# Side-chain changes at the interface of a minibinder and a Tll0287-like domain

The target was a Tll0287-like domain-containing protein from Planctomycetota, possibly a single domain of it, and the binder was a 64-residue minibinder.

Target sequence: MRRFGVFLTVVAGFGLTMLGGSQLATKTSAQEAKKQDYALRQAKRELAMLDDIYKTSIVLITTHYVDNKDSIPAGTAFKKLFDAIQAKKWHEVRLIDGTGDPYNPDNEPKEGFEKRAMKKILDGAPQYEEVVSEEGKRFLLAATAIPVVMDKCVICHQVYADAPKGKAIGALGYKIPLQEVAP

Starting binder: SLEEIFDRLASLFERTDNPRLQQIIEALMDLAAEAMDGDDDSSFGFTEEQFKELLEFFKNYVDQ

The two are predicted to dock like this:
Amino acid sequence: MRRFGVFLTVVAGFGLTMLGGSQLATKTSAQEAKKQDYALRQAKRELAMLDDIYKTSIVLITTHYVDNKDSIPAGTAFKKLFDAIQAKKWHEVRLIDGTGDPYNPDNEPKEGFEKRAMKKILDGAPQYEEVVSEEGKRFLLAATAIPVVMDKCVICHQVYADAPKGKAIGALGYKIPLQEVAP
Amino acid sequence: SLEEIFDRLASLFERTDNPRLQQIIEALMDLAAEAMDGDDDSSFGFTEEQFKELLEFFKNYVDQ
Repeated sequence: MRRFGVFLTVVAGFGLTMLGGSQLATKTSAQEAKKQDYALRQAKRELAMLDDIYKTSIVLITTHYVDNKDSIPAGTAFKKLFDAIQAKKWHEVRLIDGTGDPYNPDNEPKEGFEKRAMKKILDGAPQYEEVVSEEGKRFLLAATAIPVVMDKCVICHQVYADAPKGKAIGALGYKIPLQEVAP
Repeated sequence: SLEEIFDRLASLFERTDNPRLQQIIEALMDLAAEAMDGDDDSSFGFTEEQFKELLEFFKNYVDQ
């Protein structure tokens, strides 16, 4: 009655060898080897534009935040915008906490990409990107640092008062589909 | 008013050919329409003043 351990090892090891070693990493590397493909270059341009728009608009809105009962924190209002965009399946964008004490627990980094990205961001990287394939479609996964200079987004917490300028307090997380289909 | 803001966002949508900018503007139009109807929980969305600020931001962005 020990065939479960042998079966699990054989299935997992064989499956991982067939899937993990050759399909995801090799295909992605081959597509991007020595030259950047058009779809990925476009997704990176879109990322830069989206990130500029979202970060600038967040700063704009939080600068004019009114401290009363009829106002919501900018993060909640932007979450409604992000949810509307995601519902249309255009791209995904999320506010990700880097402090460990978010206003909304839903802003905690998700397992996988977001946790990998936040380690890099909190260690000083301005952004972190991965290209993944899901059901035959490629996506650009990215996280871009939110520096302490944008601390009005979370102004009710005094934890940022002593933080060095440029230190990340969070990130915007993205999932941008690559537009690979030529008409 | 939210109706004026919606109409001005629709004008911006038509004036830009950038698809990502169009997508964000369209989502803002949808949120403004929800706020006008009172169907949405407006306590969790942008206020009319915040919509106006976003409208002016996108206007300047499109015009550059």

The site was largely helical. One stretch of the target, from Glu46 to Tyr65, presented Met49, Leu50, Ile53, Tyr54, Leu60 and Ile61. Another, from Thr76 to Lys88, presented Lys80, Leu81, Ala84 and Ile85 and led into a loop bearing Trp90 and His91. The binder met this surface with its second and third helices and their adjoining loops.

All structures and binding outcomes described here were predicted from modelled complexes, and none was measured. Each step altered the best design so far, called the template, and was judged against it.

## The third helix

In this binder, Phe58Val reduced predicted binding. The phenylalanine had rested against the target's Ile53, which the smaller valine only grazed. The binder shifted, making new contacts with the target's Lys88 and Trp90, while its Asn18 left the target's Met49 and its Ile24 left the target's Tyr54. The ring may have helped to seat this version of the binder, and it was retained.

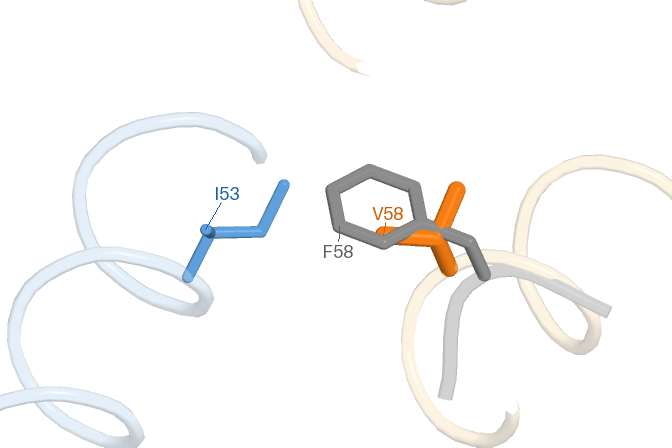
Phe58Val beside the target's Ile53, with the old binder laid onto the new pose, the old side chain in gray, the new one in orange and the target in blue. Each close-up shows one of several predicted models, with close polar atoms joined by dashes; the text goes by what most predictions agree on, which may be fewer bonds.

## The second helix and the connecting loop

The combined Ile24Tyr, Phe44Tyr and Phe46Met changes seemed to hurt predicted binding severely, and no reliable complex emerged. In the template, the binder's Ile24 lay against the target's Leu50, Ile53 and Tyr54. Binder Phe44 touched the target's Thr76, and binder Phe46 covered its Ala77, Phe78 and Leu81. A tyrosine at position 24 may have been too bulky, although the loop changes could equally have been responsible.

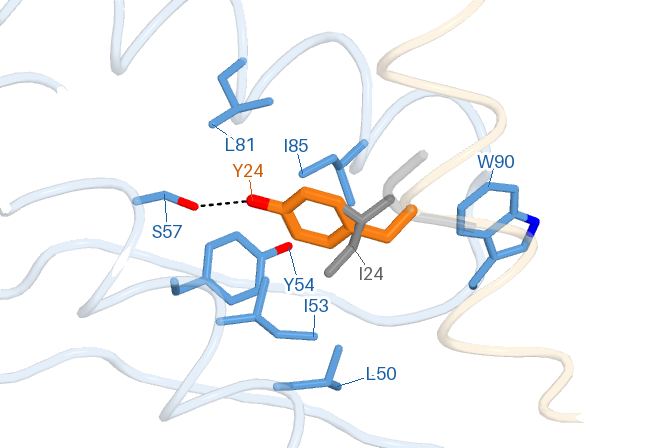
Ile24Tyr among target residues including Leu50, Ile53, Tyr54 and Ile85.

Asp30Glu yielded a binder predicted to grip the target about as firmly as the template did. Both acids formed a salt bridge with the target's Lys88, and the binder's Gln50 gained a hydrogen bond to the target's Tyr65. A flexible lysine can presumably accommodate either length of acidic side chain. The aspartate stayed.

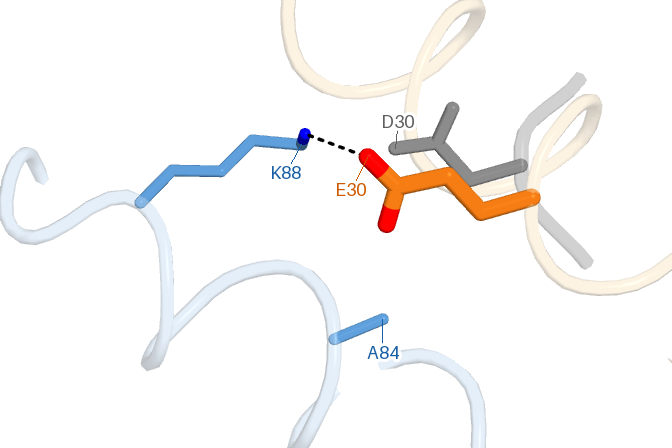
Asp30Glu with the target's Ala84 and Lys88.

Introduced together, Leu21Val, Ile24Gln and Gly45Val sharply reduced predicted binding and left the binder's placement uncertain. Its Leu21 had contacted the target's Met49, while its Gly45 had only skirted the target's Ile72, Ala77 and Lys80. Glutamine at position 24 would have brought a polar amide into the hydrophobic patch around the target's Ile53, and valine at 45 could have restricted the loop. The step did not distinguish these explanations.

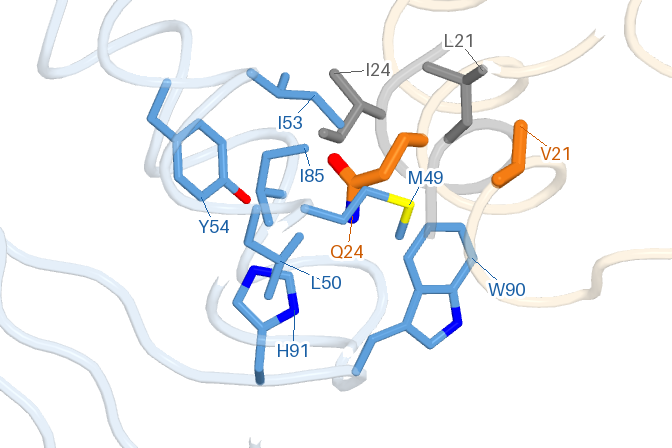
Ile24Gln and Leu21Val near the target's Met49, Leu50, Ile53 and Tyr54.

The Gln23Leu and Leu31Gln changes seemed to do considerable harm to modelled binding, and the complex could not be predicted with confidence. The binder's Gln23 had leaned on the target's Trp90, and its Leu31 on the target's Lys80 and Leu81. One change removed a side chain capable of hydrogen bonding, while the other placed such a group against a hydrophobic surface. Either might have been costly.

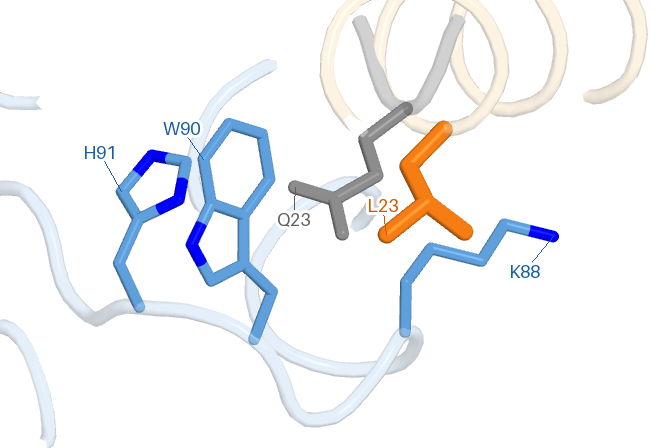
Gln23Leu beside the target's Lys88, Trp90 and His91.

Phe44Leu gave a binder whose predicted grip matched that of the template. Leucine preserved the contact with the target's Thr76, suggesting that an aromatic ring was unnecessary there. Elsewhere, the binder's Glu26 gained packing against the target's Lys88, and its Asp40 lost a salt bridge to the target's Lys80. The change was not adopted.

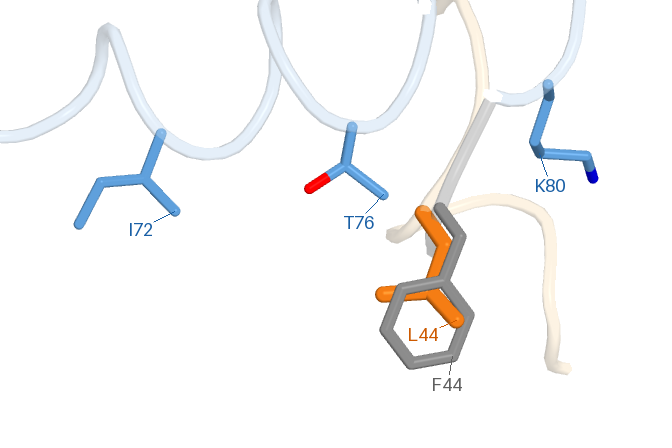
Phe44Leu with the target's Ile72, Thr76 and Lys80.

In this binder, Leu31Gln, Phe46Lys and Phe58Tyr together greatly reduced predicted binding, with no dependable binding arrangement. All made a hydrophobic contact residue more polar: binder positions 31 and 46 had shared the target's Leu81, and position 58 had met its Ile53. Burying an amide or a charge near the target's Leu81 would probably be unfavorable. Leu31Gln had now appeared in two severely weakened models, though never alone.

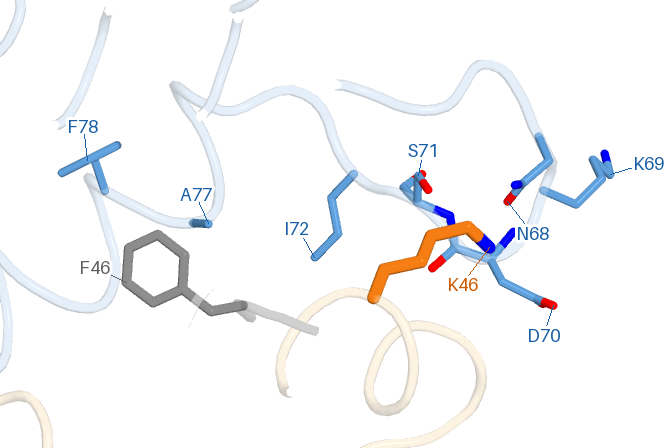
Phe46Lys, with the variant laid onto the earlier design's pose, near the target's Asn68 to Ile72, Ala77 and Phe78.

The Arg20Asn, Ile24Val and Ser43Asp changes seemed to help predicted binding, and all were carried into a new template. The binder's Arg20 had formed a salt bridge with the target's Glu46 and a hydrogen bond to the backbone of its Trp90. Asparagine instead settled against the target's Met49 and Leu50. Binder Val24 kept the target's Ile53 and Tyr54 but no longer reached its Leu50, and binder Asp43 made no lasting contact, where serine had brushed the target's Ile72.

The binder's Leu21 also gained the target's Ile53, and its Ala27 the target's Ile85, although some other contacts lapsed. Smaller side chains at 20 and 24 may have let the helix sit closer, but no single change could be credited.

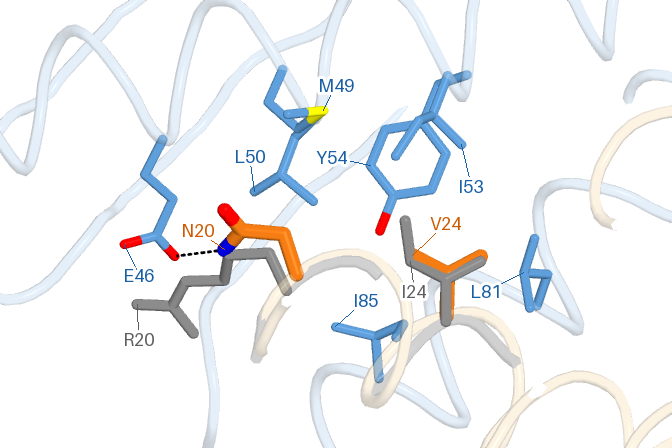
Arg20Asn and Ile24Val with the target's Glu46, Met49, Leu50, Ile53 and Tyr54.

## The two helices along the target's Met49–His64 face

Phe57Leu yielded a binder expected to hold the target more firmly than the template, which it replaced. The ring had spanned the target's Ile53, Thr56 and Leu60, whereas leucine lay against its Thr56 and Ser57. Further away, the binder's Asn18 gained a hydrogen bond to the target's Glu46, and its Pro19 and Asn20 engaged the target's Trp90 through packing and a hydrogen bond, respectively. Some packing was lost, including that of binder Asn20 on the target's Met49. The smaller residue may have allowed a seating that better suited the start of the second helix.

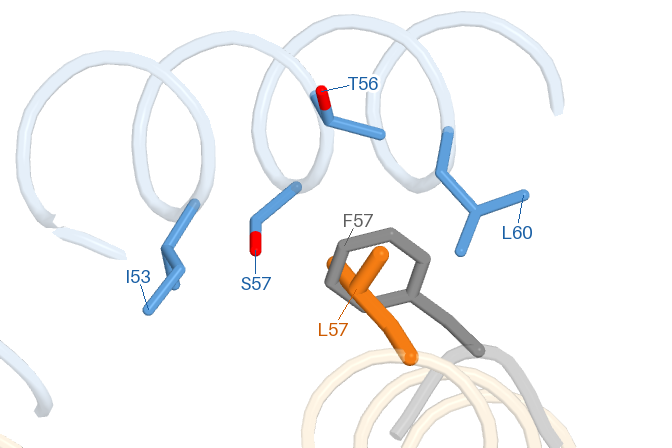
Phe57Leu against the target's Ile53, Thr56, Ser57 and Leu60.

In the new template, Leu21Ile lowered predicted binding and was discarded. Both isomers touched the target's Met49, so the local contact did not explain the result. The binder's Val24 and Leu28 gained packing on the target's Ile85 and Leu81, respectively, while its Leu31 lost the target's Ala84 and its Tyr61 lost packing on the target's Asp52. Isoleucine branches nearer the backbone and may have nudged the helix.

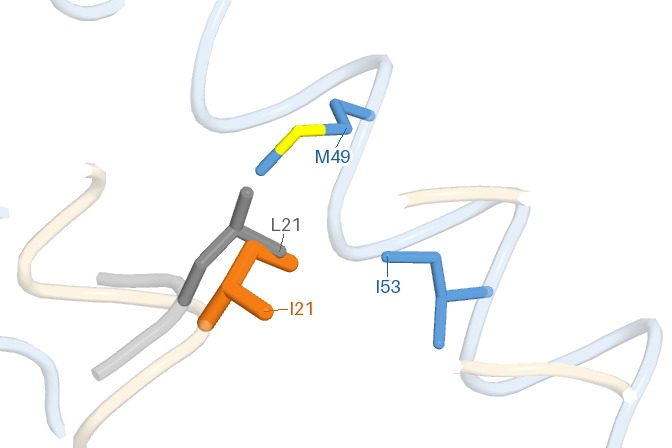
Leu21Ile beside the target's Met49 and Ile53.

The paired Gln50Thr and Phe58Val changes seemed to improve modelled binding, and both entered the template. Binder position 50 moved its contact from the target's Ile61 to Leu60, and valine at 58 again scarcely reached the target's Ile53. The binder's Leu54 also met the target's Leu60, its Thr47 met His64, and its Phe44 met Lys80. Losses included the salt bridge from binder Glu26 to target Lys88.

Phe58Val alone had been unfavorable in the starting design. The threonine may have compensated, or the intervening changes may have made the ring dispensable, but Gln50Thr was never examined alone.

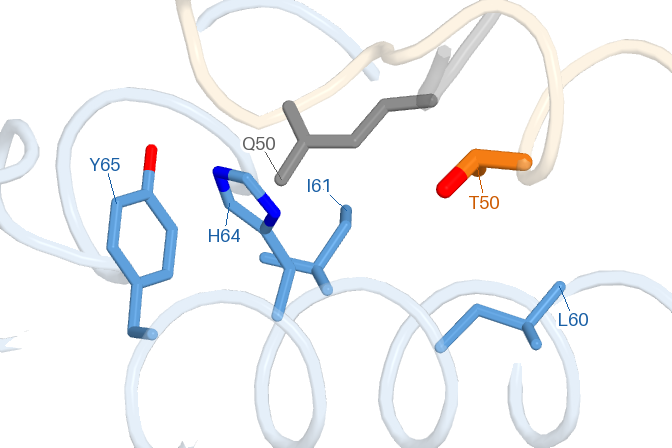
Gln50Thr near the target's Leu60, Ile61, His64 and Tyr65.

## Contacts around the target's Lys80–His91 stretch

Gln23Tyr produced a binder predicted to grip far less firmly than the template. By this stage the binder's Gln23 was nestled among the target's Ile85, Lys88, Trp90 and His91, hydrogen bonding to the backbone of Ile85 and His91 and to the His91 side chain. Tyrosine kept only the packing on Lys88 and Trp90, and binder Leu31 lost the target's Ala84. The slender amide apparently satisfied polar groups that a rigid ring could not reach.

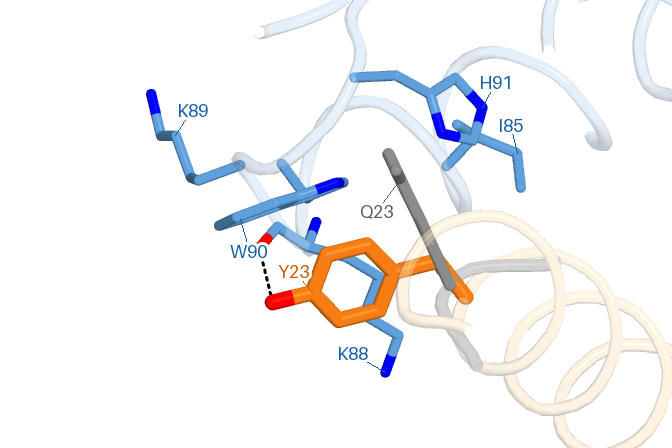
Gln23Tyr among the target's Ile85, Lys88, Lys89, Trp90 and His91.

In this binder, Ala27Leu with Leu54Arg reduced predicted binding drastically, and no trustworthy placement was found. The binder's Ala27 had fitted against the target's Ala84 and Ile85, probably leaving little room for leucine. Its Leu54 had lain on the target's Ser57 and Leu60, where arginine would have introduced a long, charged side chain. Crowding, a buried charge or both could account for the loss.

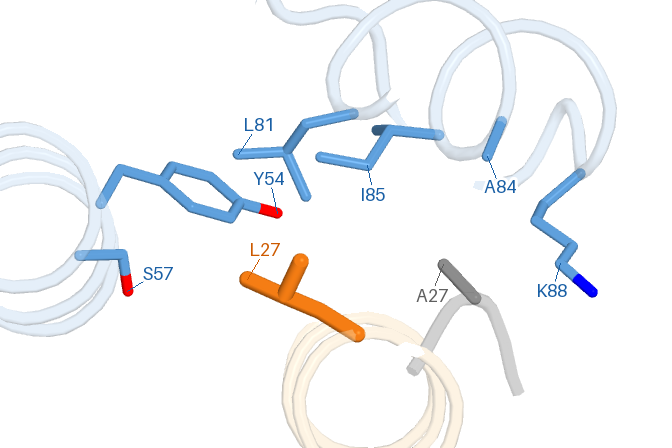
Ala27Leu with target residues including Leu81, Ala84, Ile85 and Lys88.

The Phe44Leu change, repeated on the current template, seemed to make no difference to predicted binding. The phenylalanine now touched the target's Ile72, Thr76 and Lys80 and made a backbone hydrogen bond with its Tyr65. Leucine retained only the Lys80 contact, which suggested that the others contributed little. Phenylalanine again stayed.

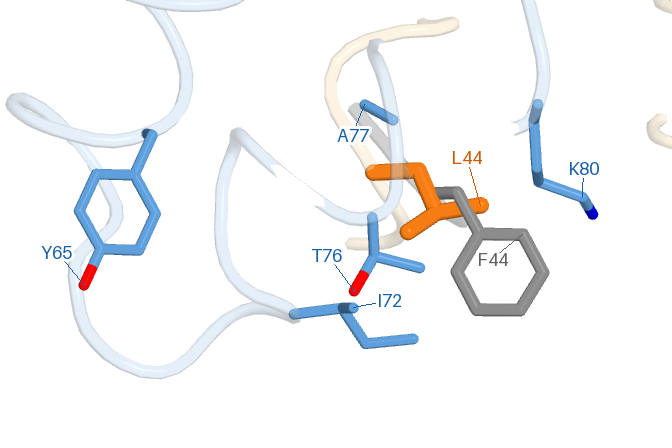
Phe44Leu near the target's Tyr65, Ile72, Thr76, Ala77 and Lys80.

Glu34Gln yielded a binder with about the same expected grip as the template and was not kept. Removing the charge abolished a salt bridge to the target's Lys80, and glutamine found no steady partner. Ion pairs at an interface edge compete with water, which may explain why this one was expendable.

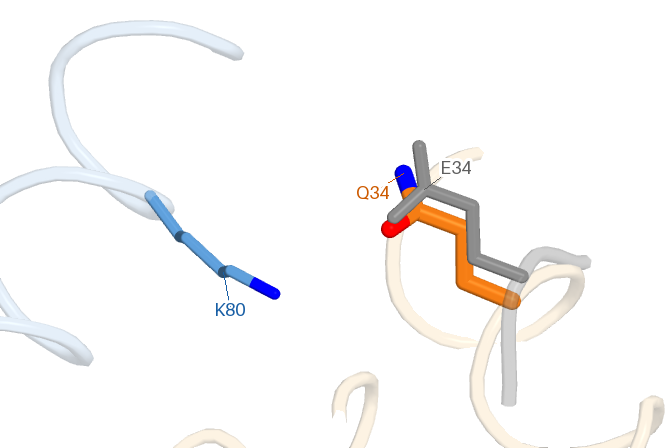
Glu34Gln beside the target's Lys80.

## The third helix near the target's Asp52

Made together, Leu57Ile and Tyr61His reduced predicted binding. At binder position 57, isoleucine kept the target's Ile53 and Thr56 but lost its Asp52. Histidine at 61 reproduced the tyrosine's packing on the target's Met49, Asp52 and Ile53, as well as its hydrogen bond to Asp52. The altered branching or the smaller, more polar ring may have loosened the fit, but their effects could not be separated.

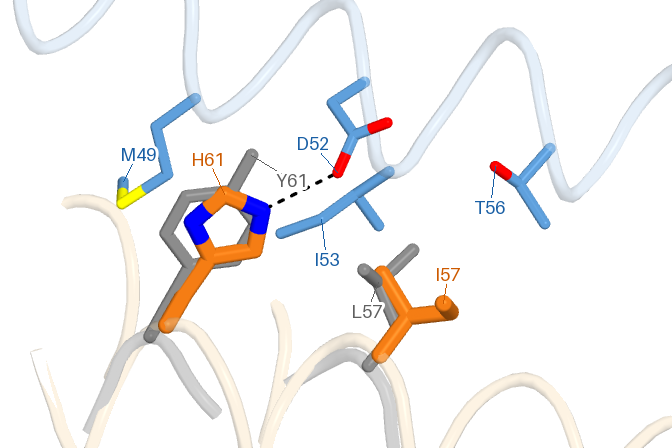
Tyr61His and Leu57Ile with the target's Met49, Asp52, Ile53 and Thr56.

## What the target favored

The best design overall was the template that emerged from the Gln50Thr and Phe58Val step, and it also carried Arg20Asn, Ile24Val, Ser43Asp and Phe57Leu. It was predicted to bind far better than the starting design, with a confidently modelled interface.

Final binder: SLEEIFDRLASLFERTDNPNLQQVIEALMDLAAEAMDGDDDSDFGFTEETFKELLELVKNYVDQ

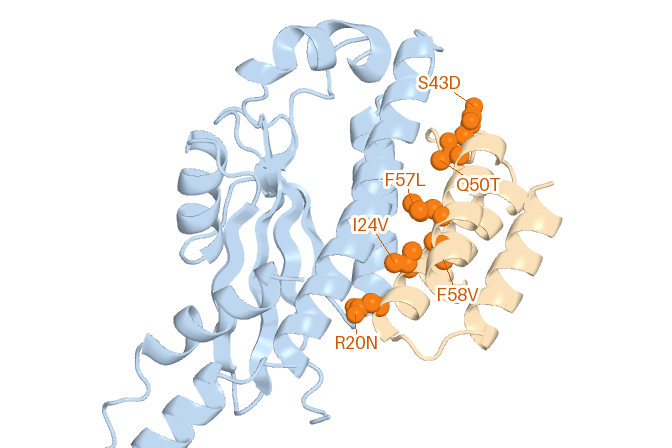
The whole final complex, with the target in pale blue, the binder in pale orange and side chains that differ from the start as orange spheres.

The predictions favored compact hydrophobic side chains along the binder's helices. Leucine was preferred to isoleucine at 21, against the target's Met49, and to phenylalanine at 57, near its Thr56. With less direct evidence, they supported binder Val24 against the target's Tyr54, Ala27 against Ala84 and Ile85, Leu31 and Phe46 over Leu81, and Thr50 and Leu54 on Leu60.

Polar groups appeared most useful where they met specific partners. The clearest case was binder Gln23, beside the target's Ile85 and His91. In the best model, binder Asn20 also hydrogen bonded to the target's Glu46, Trp90 and His91, and binder Tyr61 to its Asp52. Binder positions 30, 34 and 44 tolerated conservative changes, and the preferred size at 58 depended on the rest of the design.

The predictions argued against tyrosine at binder position 23. They also counseled against added bulk at 24 or 27 and against polar or charged residues at 24, 31, 46 or 54, although those changes were only ever assessed in combination.